# Side-chain swaps in a minibinder against an IraD/Gp25-like protein

The target is the IraD/Gp25-like domain-containing protein from Acinetobacter.

Target sequence: MMSCSTGQLLQDEIDSIQQSLTDILSTPLNLRIMRRNYGSRLADLIDQPVNDALIVQLYSAIYTPILRWENRISIEKIAVSNISSGGLMIDLEAVHLLSGQSLNLNIPLKMGAIA

Starting binder sequence: DDEFLAFLFEDDDDAFKVSIKILKNLAESQEDPRSIYKLVEVLIELLTENSKEPFELFERIVAYLEEKAENNPIFKIFLKLFKIEFEKIRKN

Here is the predicted structure of the unmutated complex.
Amino acid sequence: MMSCSTGQLLQDEIDSIQQSLTDILSTPLNLRIMRRNYGSRLADLIDQPVNDALIVQLYSAIYTPILRWENRISIEKIAVSNISSGGLMIDLEAVHLLSGQSLNLNIPLKMGAIA
Amino acid sequence: DDEFLAFLFEDDDDAFKVSIKILKNLAESQEDPRSIYKLVEVLIELLTENSKEPFELFERIVAYLEEKAENNPIFKIFLKLFKIEFEKIRKN
């Protein structure tokens, strides 16, 4: 008989990872504390005109902070959509490193909530 | 500029790892191949302009792509694009 408690613990872990990724990506980069570099530049980038340079910068702005600050997963692929000054939608395909489970995470970010 | 460098190029190990992730993401994209190749050209330009050790960084990326190109025609094109810039760096 399979244990339901194991499934609930993994889901709690996944929820924690979702919240961590949201916090990392929505937190503005703290330039006065150079050693930590916690957060991301996404809010600054989504105010810019959309072009090829911005797209590459968005990929970098998502992969770099996740690589640095969320070590429970390995990102396999990202997709970014609905890019505007008010936010963006990020779809992540990842592997939960401890369990080996594949994860599909949807991270809606609300940024630049200027009124 | 310095904020982007701190974010992507704090050290060349991070730049390498993130570049590989971006290249794999683009290779697995269902986007038009022309658009993908234009994005790779932008990545190459950003790496060239901002890397502290561009020769070593491109050498590592080219080595990675040489391994992957054996089994992936998209990575063959990526390799060609990186080698063009790598040869410029080598001559300087």

All structures and outcomes here are predicted by a model, and none comes from an experiment.

## Helix 2 and the flanking contacts

The first mutant carries Ile22Gln in binder helix 2, and the modelled interface deteriorates sharply. In the parent, the best design so far, Ile22 rests against Tyr59, Ser60 and Tyr63 on a target helix. With glutamine, the binder cannot be placed reliably. A likely reason is that a polar amide gives up water beside these aromatic rings and gets little in return. The parent keeps Ile22.

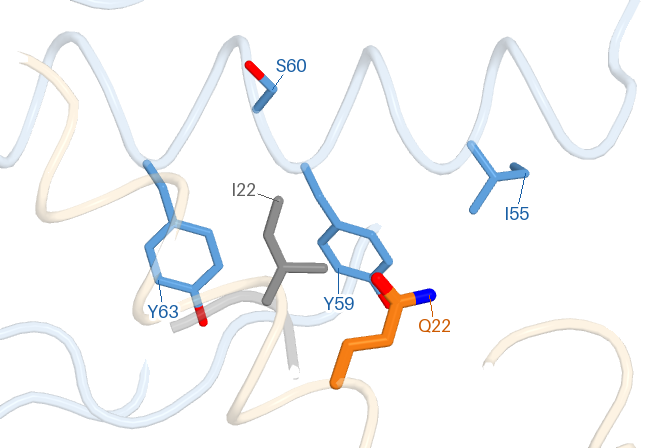
Ile22Gln laid onto the parent's pose, with the old side chain in gray, the new one in orange, and target Ile55, Tyr59, Ser60 and Tyr63 in blue. In every panel, a dashed line is a polar contact in that particular model; the discussion ignores those that don't recur across predictions.

Glu3Trp + Ile22Leu + Leu43Arg is expected to be a much weaker binder and is dropped. In the parent, Glu3 in helix 1 forms a salt bridge with target Arg41, Ile22 meets the target tyrosines, and Leu43 in helix 3 touches target Val56. The mutant has no dependable binding pose. Losing the charge pair, reshaping position 22 or putting a charge beside a valine could each be responsible.

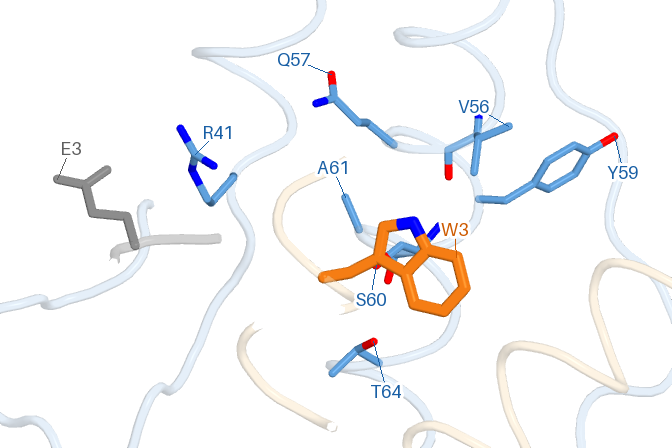
Glu3Trp laid onto the parent's pose, with target residues including Arg41, Gln57 and Ser60.

With Val18Glu, in helix 2, the modelled interface deteriorates severely. The parent's valine sits against target Thr64, whereas the mutant finds no convincing position on the target. Glutamate is longer and charged, and probably suits this close contact poorly. Val18 stays.

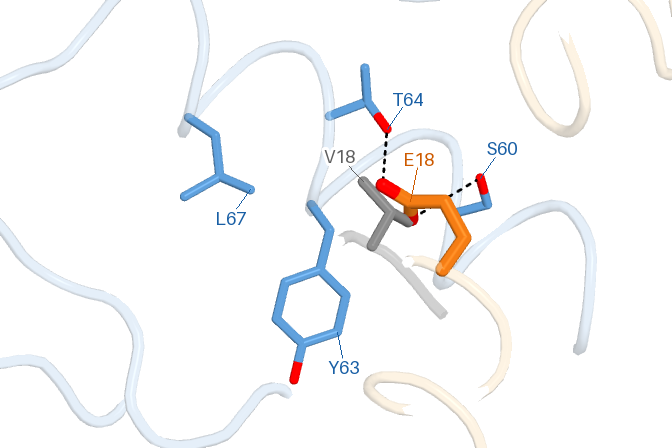
Val18Glu beside target Ser60, Tyr63, Thr64 and Leu67.

Combining Phe4Tyr + Phe7Met + Asn25Arg is expected to give a far weaker binder, so the parent stands. Its Phe4 in helix 1 only grazes target Arg41 and Ser60, and its loop residue Phe7 leans on target Leu29. Binder Asn25, in helix 2, lies against target Tyr59, Tyr63 and Lys77 and hydrogen-bonds to Tyr63 and the Ile78 backbone. Disturbing that network is a plausible cause, but the mutant's placement is uncertain and this trial does not separate the swaps.

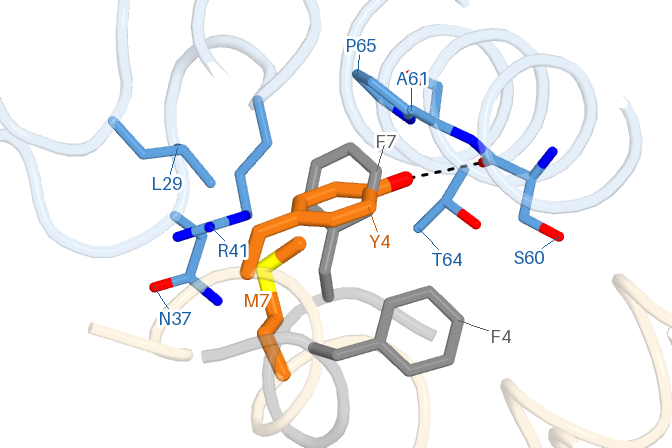
Phe7Met and Phe4Tyr, with target residues including Leu29, Asn37, Arg41 and Ser60.

Glu3Ser + Phe7Arg + Glu10Arg makes the modelled interface deteriorate greatly and is discarded. The parent's Glu3 and its loop residue Glu10 form salt bridges with target Arg41 and Arg68, respectively, while its Phe7 contacts target Leu29. The mutant lacks a credible docked arrangement. Removing acids and adding arginines near positively charged target residues suggests repulsion, though no single swap can be blamed.

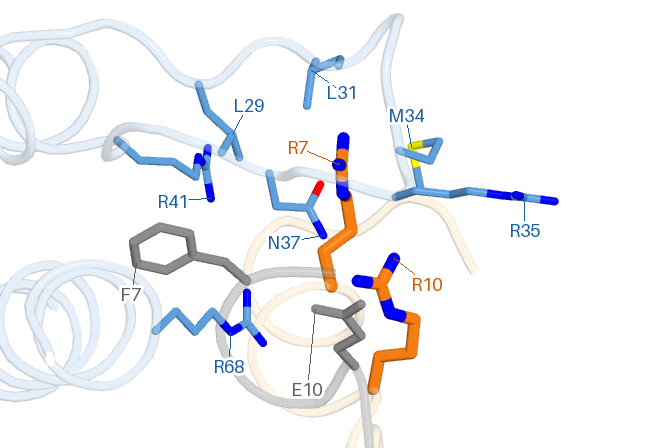
Phe7Arg and Glu10Arg laid onto the parent's pose, with target residues including Leu29, Arg35, Arg41 and Arg68.

## Helices 2 and 3 along the target helix

The Leu39Phe mutant, altered in helix 3, is expected to be a weaker binder and is set aside. Phenylalanine touches target Asp52, Ile55 and Val56 just as leucine does, but the binder shifts and its Lys38 now presses against target Asp52. The larger, rigid ring may fit only by displacing the binder.

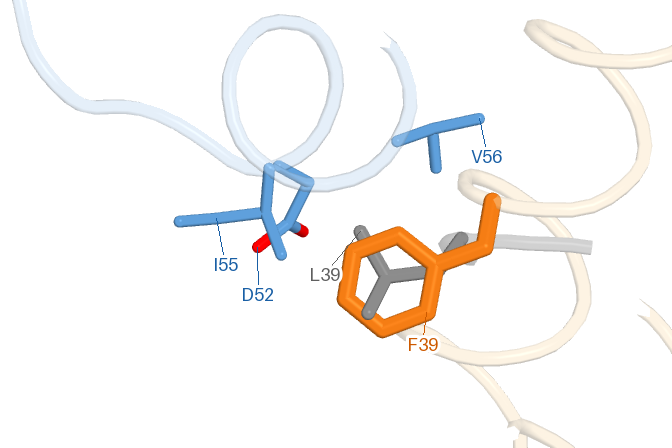
Leu39Phe against target Asp52, Ile55 and Val56.

For Val18Leu, the modelled interface deteriorates drastically, and valine again stays. The parent's contact with target Thr64 gives way to a complex too uncertain to interpret. Leucine is nonpolar, so charge alone cannot explain the results at this position. Both leucine and glutamate reach farther than valine, which suggests that there is room only for a compact side chain.

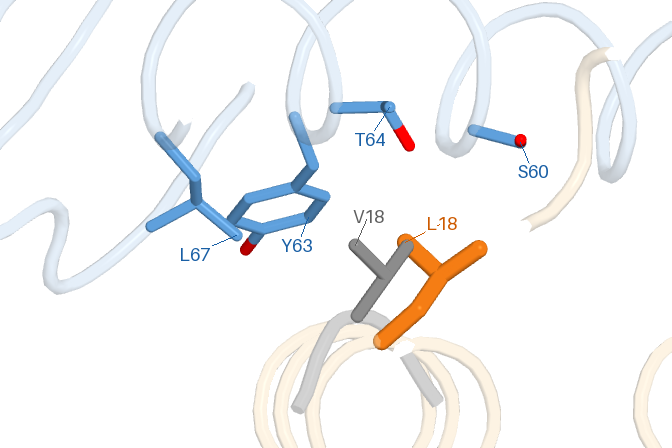
Val18Leu among target Ser60, Tyr63, Thr64 and Leu67.

Lys17Arg, in helix 2, improves the modelled interface, and this mutant becomes the parent. Lysine lies against target Leu67, while arginine only brushes it. The positive charge is unchanged and no new interaction appears, so the contacts do not explain the gain.

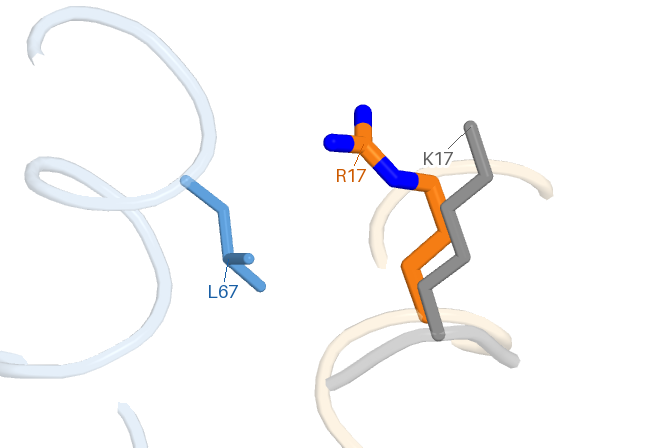
Lys17Arg next to target Leu67.

On this parent, Ile22Lys is expected to be a far weaker binder and is not kept. Ile22 nestles against target Tyr59 and Tyr63, and with lysine no trustworthy pose emerges. Together with the glutamine mutant, this suggests that the patch needs a nonpolar partner and cannot repay the cost of stripping water from a polar or charged group.

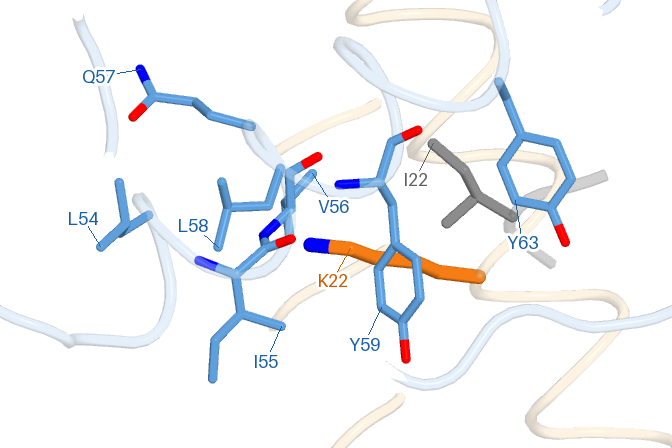
Ile22Lys laid onto the parent's pose, with target residues including Ile55, Val56, Tyr59 and Tyr63.

The modelled interface improves with Leu39Gln, which joins Arg17 in the parent. Glutamine retains leucine's contacts with target Asp52, Ile55 and Val56 and adds a hydrogen bond to Asp52. Elsewhere, binder Asn25 gains a hydrogen bond to target Tyr59, although binder Val42 loses touch with target Asp52, as do binder Leu43 and Leu46 with target Val56. Glutamine probably suits this mixed patch because it is slimmer than phenylalanine and, unlike leucine, offers the acid a hydrogen-bond donor.

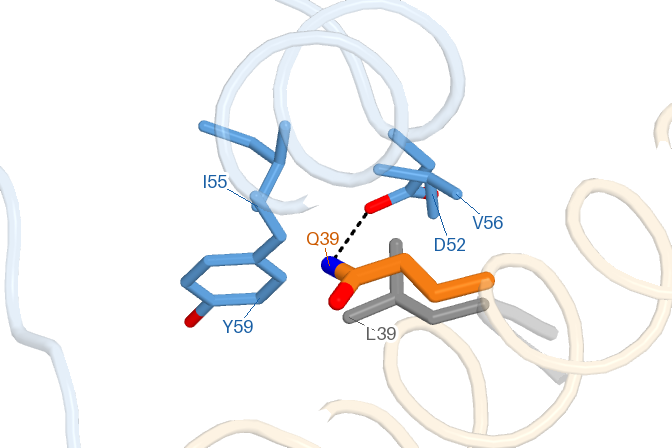
Leu39Gln with target Asp52, Ile55, Val56 and Tyr59.

## The loop and the neighbouring helical contacts

Phe7Met leaves the modelled interface essentially unchanged, so the parent keeps Phe7. In the current parent, this loop residue rests on target Leu31 and Arg41, while methionine reaches target Leu29 and Arg41. Binder Phe4 loses its contact with target Arg41, and the backbone of binder Leu8 loses its hydrogen bond to target Ser60. Another sizeable nonpolar side chain appears to serve about equally well here.

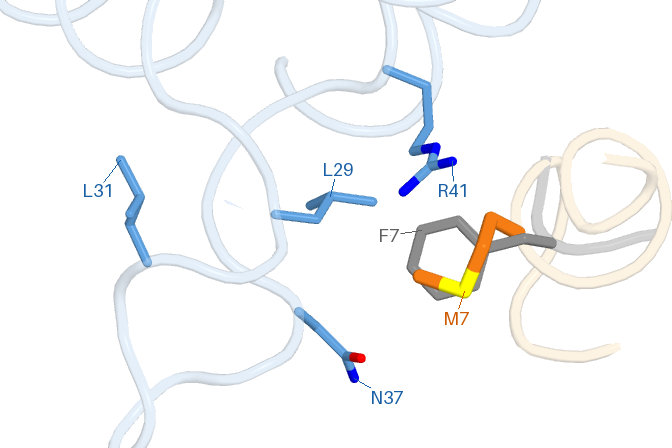
Phe7Met near target Leu29, Leu31, Asn37 and Arg41.

Asn25Arg alone is expected to make a much weaker binder and is rejected. The parent's asparagine hydrogen-bonds to target Tyr59, Tyr63 and the Ile78 backbone, and touches target Lys77. Arginine merely lies against Tyr59, and a new hydrogen bond from binder Ser35 to target Asp52 does not compensate. The long, charged side chain apparently cannot reproduce the amide's geometry. This swap may also account for the earlier Phe4Tyr + Phe7Met + Asn25Arg result, though that mutant has a different parent.

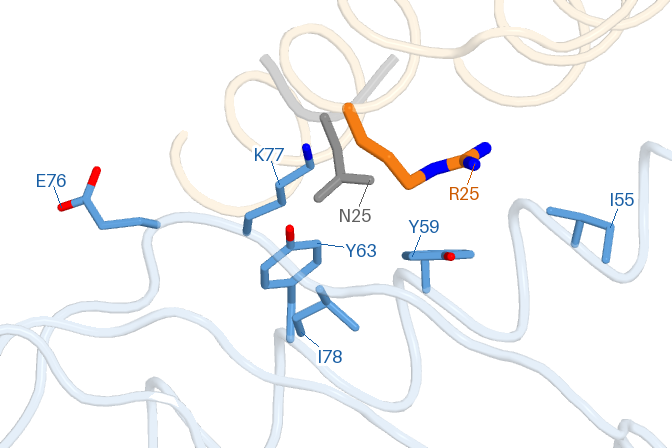
Asn25Arg with target residues including Tyr59, Tyr63, Lys77 and Ile78.

Under Val42Asn, in helix 3, the modelled interface deteriorates, and Val42 is retained. Both side chains contact target Ala53 and Val56, and asparagine adds a hydrogen bond to the backbone of target Asp52. Binder Ser35 also bonds to that aspartate, and binder Leu43 regains target Val56. Added contacts need not mean a better design: burying an amide against nonpolar groups may cost more than these bonds return.

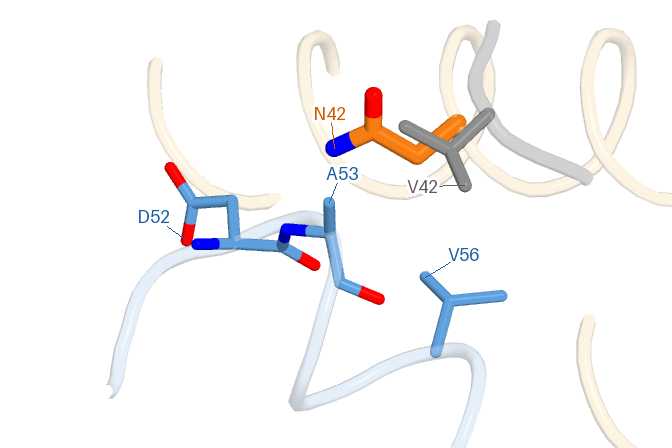
Val42Asn facing target Asp52, Ala53 and Val56.

A far weaker binder is expected from Phe4Tyr + Leu8His + Asn25Trp, and the parent stands. Its Phe4 now contacts target Arg41, Asp44 and Leu45, its Leu8 touches target Gln57 and Ser60, and its Asn25 links the target tyrosines to the Ile78 backbone. The mutant cannot be positioned with any certainty. Bulky tryptophan is a reasonable suspect given the arginine result, but the other swaps may contribute.

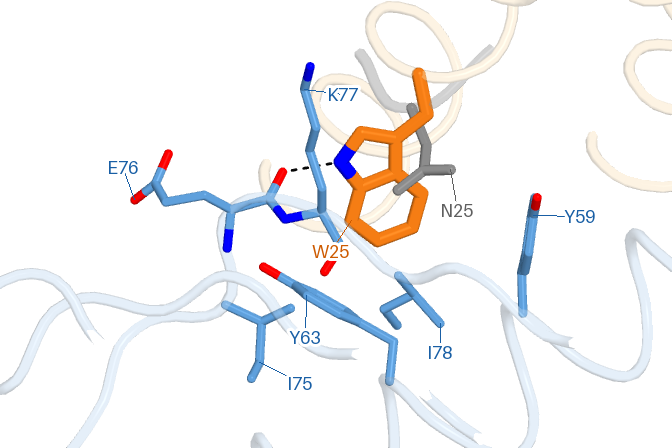
Asn25Trp with target Tyr59, Tyr63 and the strand from Ile75 to Ile78.

With Leu8Phe, in the loop, the modelled interface holds about level, and the swap is not carried forward. Leucine contacts target Gln57 and Ser60, and its backbone hydrogen-bonds to target Ser60 and Thr64. Phenylalanine keeps only the packing against Ser60, and binder Phe4 loses target Asp44. The contacts do not show why these losses cost so little.

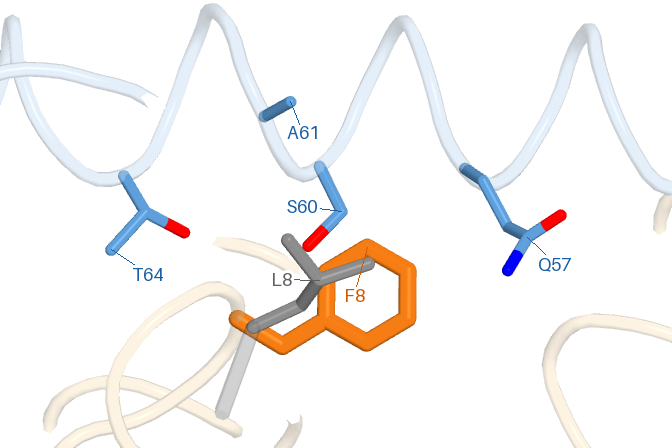
Leu8Phe beside target Gln57, Ser60, Ala61 and Thr64.

Arg17Gln is expected to be neither a stronger nor a weaker binder, so Arg17 remains. Glutamine settles against target Leu67, which arginine only skims. Meanwhile binder Phe4 loses target Asp44 and Leu45, and the backbone of binder Leu8 loses its bond to target Ser60. Since a neutral residue does about as well, positive charge seems unnecessary at position 17.

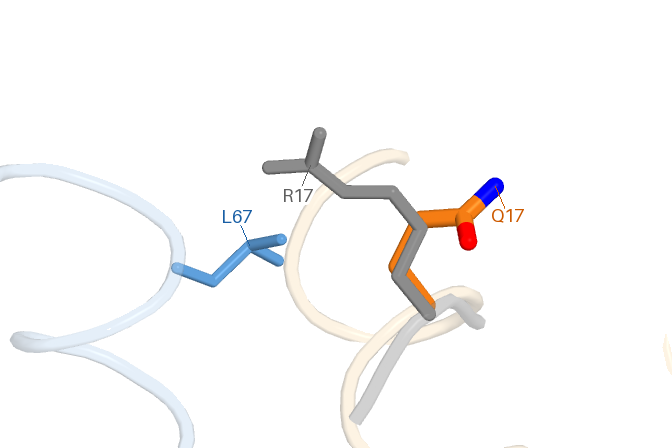
Arg17Gln alongside target Leu67.

With Phe4Arg + Glu10Leu + Asn25Gln, the modelled interface improves, and all three swaps are kept. Binder Arg4 just grazes target Arg41, giving up phenylalanine's packing against target Arg41, Asp44 and Leu45. Binder Leu10 still lies against target Arg68 but lacks glutamate's hydrogen bond to target Asn37. Binder Gln25 preserves the hydrogen bonds to target Tyr59, Tyr63 and the Ile78 backbone, and extends its packing from target Lys77 to Tyr59 and Ile78 as well. Unlike arginine or tryptophan, glutamine keeps the amide, and its extra methylene may fill the site better. Still, none of these swaps is tested alone, so the gain belongs to the set.

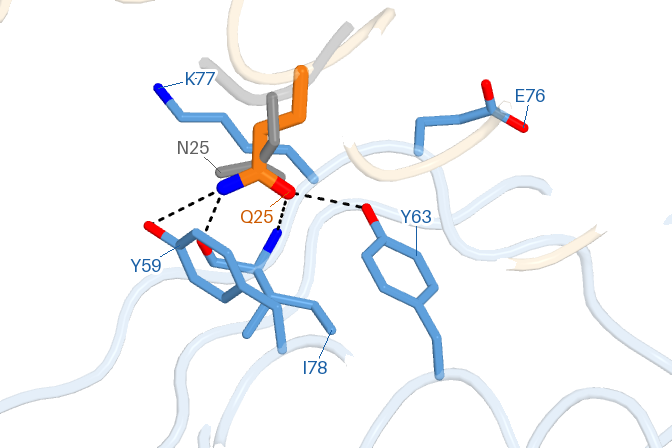
Asn25Gln with target Tyr59, Tyr63, Glu76, Lys77 and Ile78.

## The whole interface

The best design overall carries Phe4Arg + Glu10Leu + Lys17Arg + Asn25Gln + Leu39Gln. It is expected to be a much stronger binder than the starting design, and its interface is predicted with confidence.

Final binder sequence: DDERLAFLFLDDDDAFRVSIKILKQLAESQEDPRSIYKQVEVLIELLTENSKEPFELFERIVAYLEEKAENNPIFKIFLKLFKIEFEKIRKN

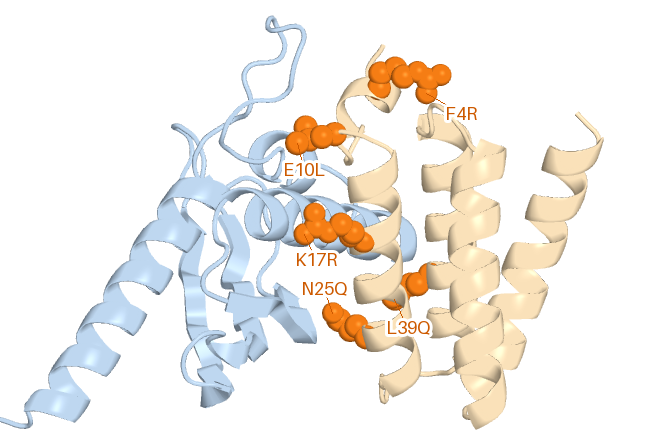
The final complex, with the target in pale blue, the binder in pale orange and the side chains that differ from the start as orange spheres.

The predictions favor a binder anchored by helix 2. They prefer compact valine at position 18, against target Ser60, Tyr63 and Thr64, and nonpolar isoleucine at 22, against target Tyr59 and Tyr63. Position 25 suits an amide that bonds to those tyrosines and the target's Ile78 backbone. Binder Asp14 and Lys21 form salt bridges with target Arg68 and Glu76, respectively, though neither is tested by a swap.

On helix 3, the predictions favor glutamine at 39 to meet target Asp52, and valine at 42 against target Ala53 and Val56. Other binder positions look more tolerant: 7 accepts phenylalanine or methionine, 8 leucine or phenylalanine, and 17 arginine or glutamine.

The choices they disfavor are longer side chains at 18, polar or charged ones at 22, arginine at 25, phenylalanine at 39 and asparagine at 42. With less certainty, they also argue against trading the binder's acids for a cluster of positive charge near target Arg41 and Arg68.